Client: The target is the Mor transcription activator domain-containing protein from Desulfovibrio vulgaris: MMAYRNAAAVLPQHLLEEIQKHVDGAFLYIPRRQEQRRRWGENSPAREEMMRRDAAIVADYLEGERVRSLSERYHLSDKAIYRIIANRK

The starting antibody Fv, numbered sequentially along its heavy (H:) and light (L:) chains, is: VH: EVQLVESGGGLVQPGGSLRLSCAASGFTFRDYVIHWVRQAPGKGLEWVARIGRLRGTTRYADSVKGRFTISADTSKNTAYLQMNSLRAEDTAVYYCARSPMSLDYPGGVIDYWGQGTLVTVSS VL: DIQMTQSPSSLSASVGDRVTITCRASQDVSDEIYNDLAWYQQKPGKAPKLLIYWADKLQSGVPSRFSGSGSGTDFTLTISSLQPEDFATYYCQQYESVPYTFGQGTKVEIK

Consultant: All structures and outcomes here are computed predictions, with no assay behind them.

Client: What happens with H:R53E and H:G56A in CDR-H2?

Consultant: Both original residues hydrogen-bond through their backbones to target Glu63. The mutant underperforms in silico, and its pose is too uncertain to assign contacts. A new carboxylate may repel Glu63, or alanine may strain a turn that suits glycine. The starting design remains the reference.

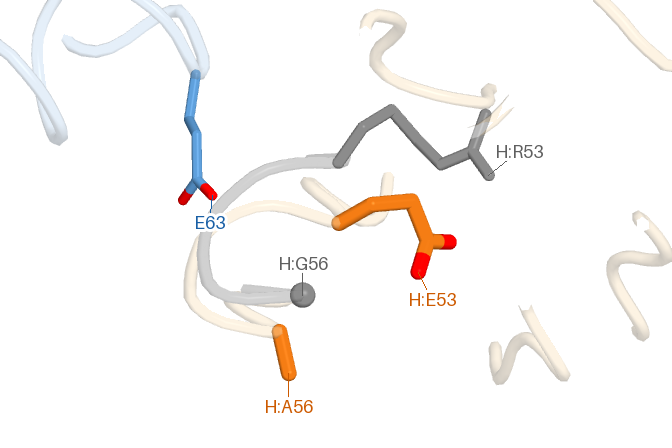
H:R53E and H:G56A beside target Glu63, with old side chains in gray, new ones in orange and target residues in blue. Only one of the repeated predictions is pictured each time, with dashes for its possible hydrogen bonds; the description keeps to bonds found in a majority of the models.

Client: What about H:R30H, H:G52R and H:R55T together?

Consultant: H:Arg30 has no steady contact, and H:Gly52 grazes target Glu63. H:Arg55 rests on target Ala59, forms a salt bridge with Asp60 and donates a backbone hydrogen bond to Glu63. Predicted binding is weaker, and no reliable pose emerges. Losing the salt bridge or crowding position 52 could each be responsible.

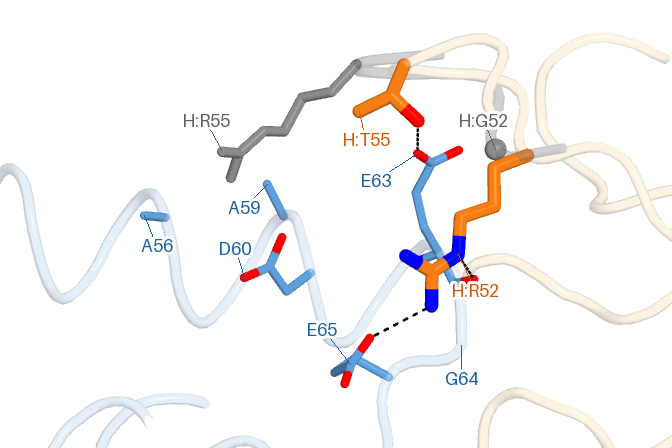
H:R55T and H:G52R with target Ala59, Asp60, Glu63 and nearby residues.

Client: And H:G52K with H:D104W?

Consultant: This pairs the same glycine with CDR-H3's H:Asp104, which makes a salt bridge to target Lys89. The predicted effect is strongly negative. The binder cannot be placed with confidence, so I can only suspect that one or both bulky side chains fit poorly.

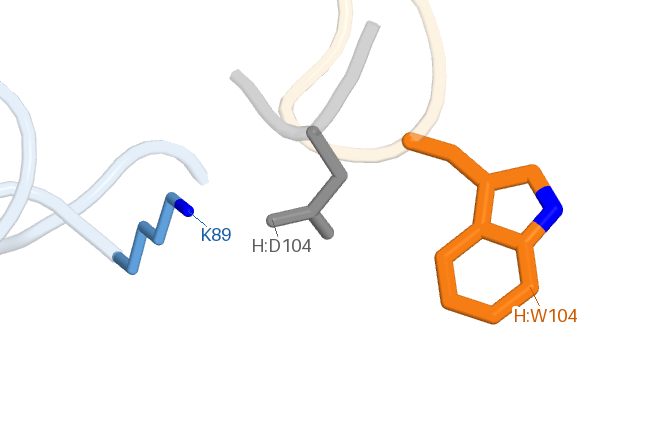
H:D104W near target Lys89, with the mutant laid onto the reference pose.

Client: What if H:D104S alone replaces that partner of target Lys89?

Consultant: Predicted binding is about the same, so the reference stays. Serine only brushes Lys89, and L:Glu96 loses its packing on target Arg68. The Lys89 salt bridge seems dispensable, perhaps because water competes well for both charges.

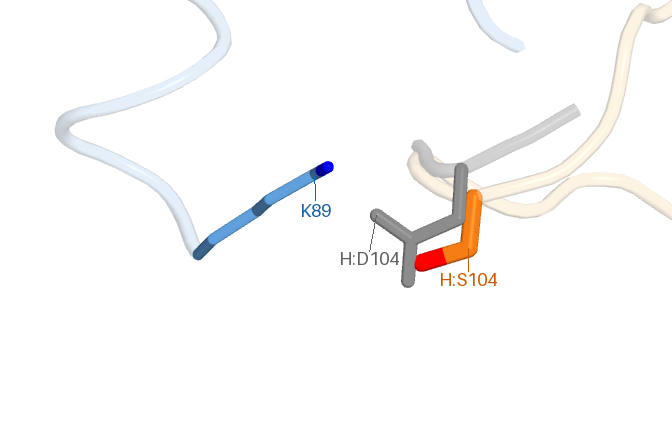
H:D104S beside target Lys89.

Client: How does the combination of H:G52S, H:L103F and H:Y105D fare?

Consultant: H:Leu103 lies against target Tyr61, Leu62, Ile85, Arg88 and Lys89, while H:Tyr105 skims Tyr61 and H:Gly52 skims Glu63. The combination is computed to be highly unfavorable and yields no trustworthy pose. A rigid ring may not fit leucine's largely hydrophobic site, although the other substitutions could equally be at fault.

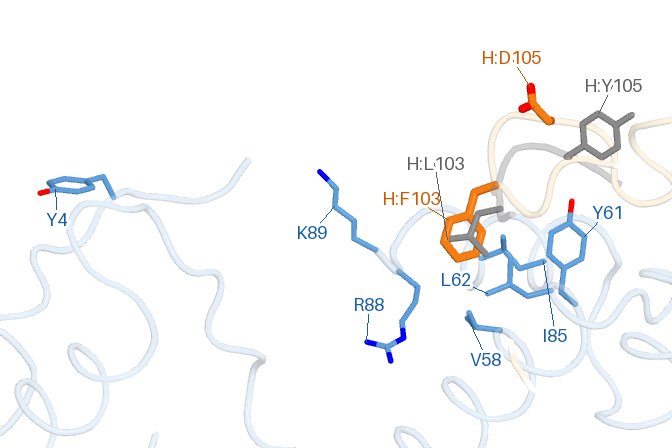
H:L103F and H:Y105D among target residues including Tyr61, Leu62 and Ile85.

Client: In the light chain, what do L:E32S and L:E96D do?

Consultant: L:Glu32 in CDR-L1 hydrogen-bonds to target Asp78 and the Lys79 backbone, but it also brings its negative charge up against Asp78. L:Glu96 in CDR-L3 leans on target Arg68. This mutant outperforms the reference in silico and takes its place. L:Ser32 keeps the backbone hydrogen bond to Asp78 without the like charge, and the shorter L:Asp96 adds a salt bridge to Arg68. Both plausibly improve the charge match, but their shares cannot be separated.

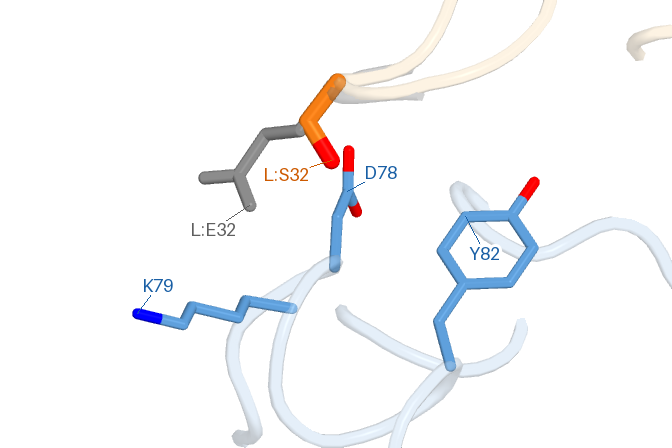
L:E32S with target Asp78, Lys79 and Tyr82.

Client: From that reference, what about H:G52A and H:S102G?

Consultant: H:Gly52 is at the edge of target Glu63, and H:Ser102 lightly touches Tyr61 and Leu62. The pair is expected to hurt. H:Ala52 now packs on Glu63, but H:Arg50 loses its packing on target Gly64 and its salt bridge to Glu65. H:Gly102 only grazes Tyr61. Even a methyl group at 52 may displace its neighbors, or the new glycine may loosen CDR-H3.

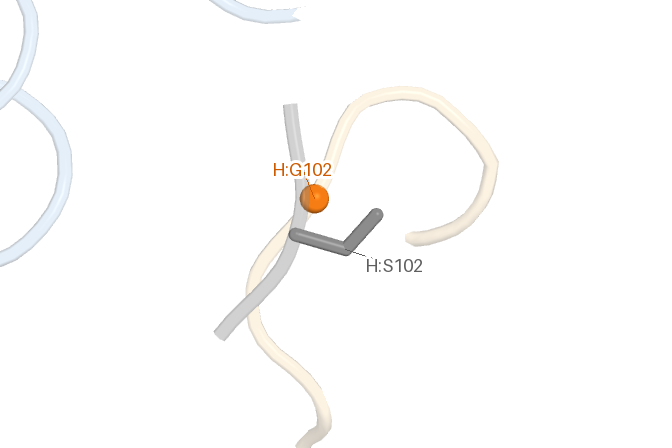
H:S102G with the old binder laid onto the new pose, where no target residue is close enough to be drawn.

Client: L:Tyr95 makes only slight contact with target Arg66 in the reference. What does L:Y95E give?

Consultant: The predicted effect is negative. Glutamate forms a backbone hydrogen bond to Arg66, but no salt bridge. The contacts don't explain the decline; possibly the ring supports the surrounding loops.

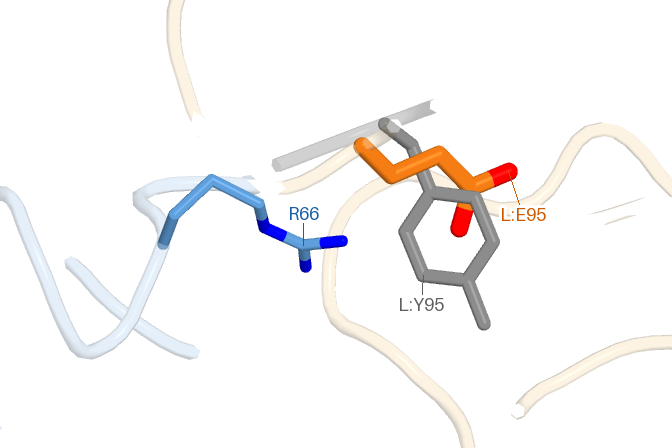
L:Y95E beside target Arg66.

Client: And H:D104G with H:P106Q?

Consultant: H:Asp104 pairs with target Lys89, and H:Pro106 just reaches Arg66. The predicted effect is roughly neutral, and neither is kept. H:Gly104 brushes target Tyr61 and Ile85, while H:Gln106 finds no lasting partner. Some hydrogen bonds are exchanged elsewhere, with H:Gly107 gaining one to Arg66 and L:Tyr100 losing one to Gly64. Again, the Lys89 salt bridge looks optional.

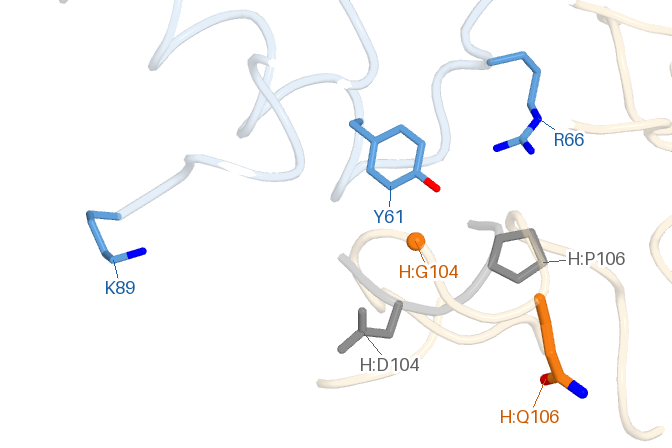
H:D104G and H:P106Q with target Tyr61, Arg66 and Lys89.

Client: What does H:M101V do in CDR-H3?

Consultant: The methionine packs against Leu62, on a target helix. With valine, predicted binding is stronger, and this becomes the reference. H:Val101 still meets Leu62, while H:Arg55 and H:Thr57 gain contacts with target Glu63 and H:Val33 and H:Arg50 lose theirs. A compact, branched side chain probably keeps the hydrophobic contact with less flexibility to give up, and may let CDR-H2 settle differently.

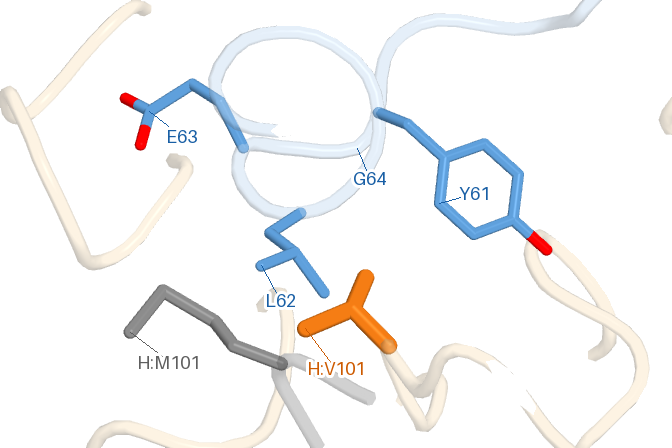
H:M101V with target Tyr61, Leu62, Glu63 and Gly64.

Client: How about H:R59N?

Consultant: H:Arg59 in CDR-H2 forms a salt bridge with Glu65 in a target loop, though it also sits near the positive Arg73. Predicted binding is much weaker. Asparagine makes no steady contact, H:Arg50 loses its own bridge to Glu65, and CDR-L3 loses contacts with target Arg66 and Arg68. The arginine's reach and charge appear to anchor this region, outweighing any repulsion from Arg73.

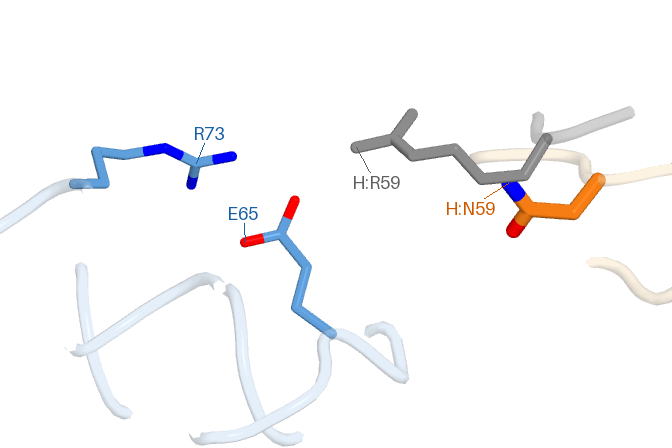
H:R59N with target Glu65 and Arg73.

Client: What about H:I34D together with L:I33V?

Consultant: H:Ile34 has no persistent target contact, whereas L:Ile33 packs on target Tyr82. The mutant performs about equally in silico and is not carried forward. H:Asp34 also stays off the target, and L:Val33 still reaches Tyr82, which suggests that a smaller hydrophobic group can maintain this contact.

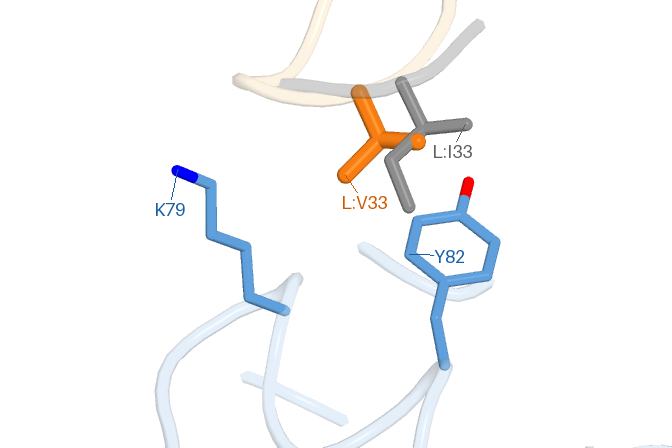
L:I33V with target Lys79 and Tyr82.

Client: And L:S32N?

Consultant: In the reference, L:Ser32 hydrogen-bonds to target Asp78 through both backbone and side chain, and rests on Lys79. The substitution is expected to hurt badly. L:Asn32 loses those contacts and merely grazes Tyr82. The pose shifts, and H:Arg55 and H:Gly56 lose their backbone bonds to target Glu63. Glutamate held the backbone bond to Asp78 despite being larger, so size alone is an unlikely explanation. Serine's hydroxyl probably offers a geometry that the amide cannot match.

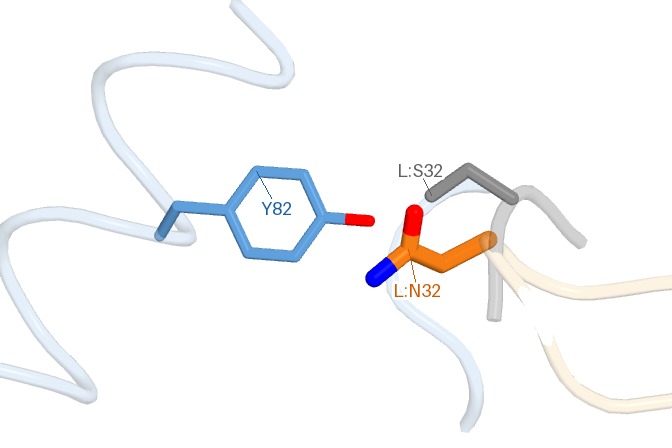
L:S32N near target Tyr82, with the old binder laid onto the new pose.

Client: What happens with H:R53L, H:V109I and L:I33Y?

Consultant: H:Arg53 now has only a glancing contact with target Glu63, H:Val109 has no steady partner, and L:Ile33 sits on Tyr82. The set is computed to be favorable and becomes the reference. H:Leu53 and H:Ile109 engage the target no more than their predecessors, but L:Tyr33 spans both Lys79 and Tyr82. H:Leu103 also trades target Tyr61 for Ala86. The ring's broader packing is a plausible cause, though no mutant isolates it.

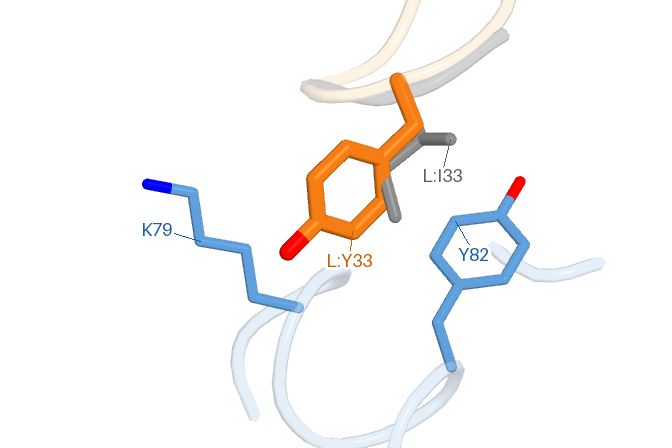
L:I33Y with target Lys79 and Tyr82.

Client: And H:R55P with H:S102T?

Consultant: H:Arg55 packs on target Ala59 and Glu63, bridges to Asp60 and bonds to Glu63 through its backbone. H:Ser102 has a backbone hydrogen bond to target Tyr61. The mutant underperforms in silico. H:Thr102 preserves that bond, but H:Pro55 retains only the Glu63 packing, and hydrophobic contacts with target Tyr61 and Leu62 are lost nearby. Proline has neither a positive charge nor a backbone NH, making it the likelier cause.

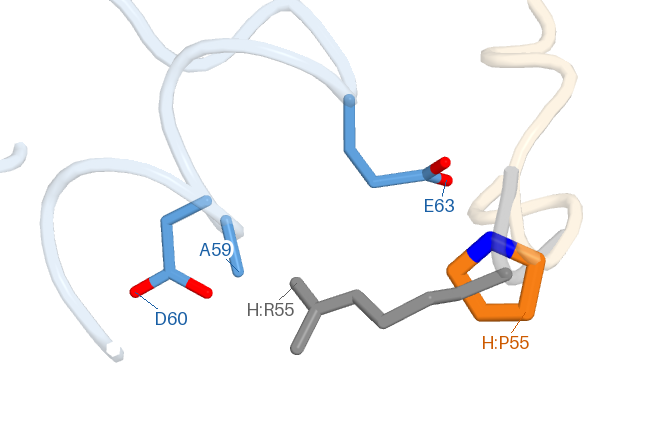
H:R55P with target Ala59, Asp60 and Glu63.

Client: Which design comes out best overall?

Consultant: The one carrying H:R53L, H:M101V, H:V109I, L:E32S, L:I33Y and L:E96D. Its predicted binding is much stronger than the starting design's, with moderate confidence in the modelled interface. Its sequence is: VH: EVQLVESGGGLVQPGGSLRLSCAASGFTFRDYVIHWVRQAPGKGLEWVARIGLLRGTTRYADSVKGRFTISADTSKNTAYLQMNSLRAEDTAVYYCARSPVSLDYPGGIIDYWGQGTLVTVSS VL: DIQMTQSPSSLSASVGDRVTITCRASQDVSDSYYNDLAWYQQKPGKAPKLLIYWADKLQSGVPSRFSGSGSGTDFTLTISSLQPEDFATYYCQQYDSVPYTFGQGTKVEIK

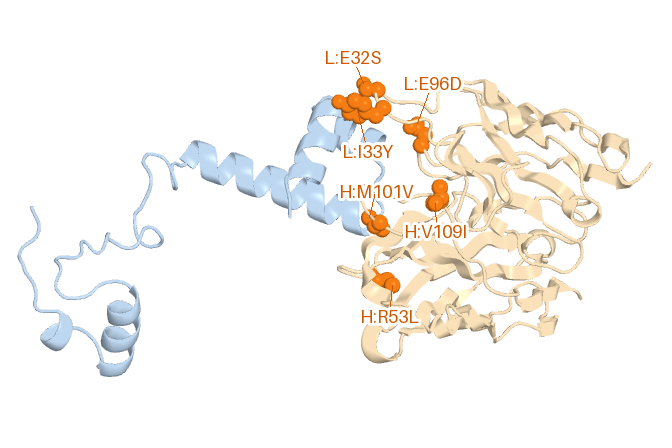
The final complex, with the target in pale blue, the binder in pale orange and side chains that differ from the start as orange spheres.

Client: So what does this target want from a binder?

Consultant: The predictions favor positive charge facing the target's acidic stretch, with H:Arg50 and H:Arg59 at Glu65 and H:Arg55 at Asp60. The evidence is clearest for H:Arg59. The CDR-H2 backbone from H:Leu54 to H:Thr57 should remain free to hydrogen-bond to target Glu63. Beside it, they favor aliphatic packing, with H:Val101 on target Tyr61 and Leu62, and H:Leu103 on Ile85 and Ala86.

In the light chain, they favor the small hydroxyl side chain of L:Ser32 at target Asp78, and L:Tyr33 and L:Tyr34 against Tyr82. The carboxylates of L:Asp36 and L:Asp96 meet target Arg66 and Arg68, respectively.

They argue against asparagine at H:59 or L:32 and glutamate at L:95, and less directly against glutamate at L:32. Every mutant replacing H:Gly52 or H:Arg55 has weaker predicted binding, although each includes other substitutions. The salt bridge to target Lys89 appears to add little, as H:104 tolerates serine or glycine.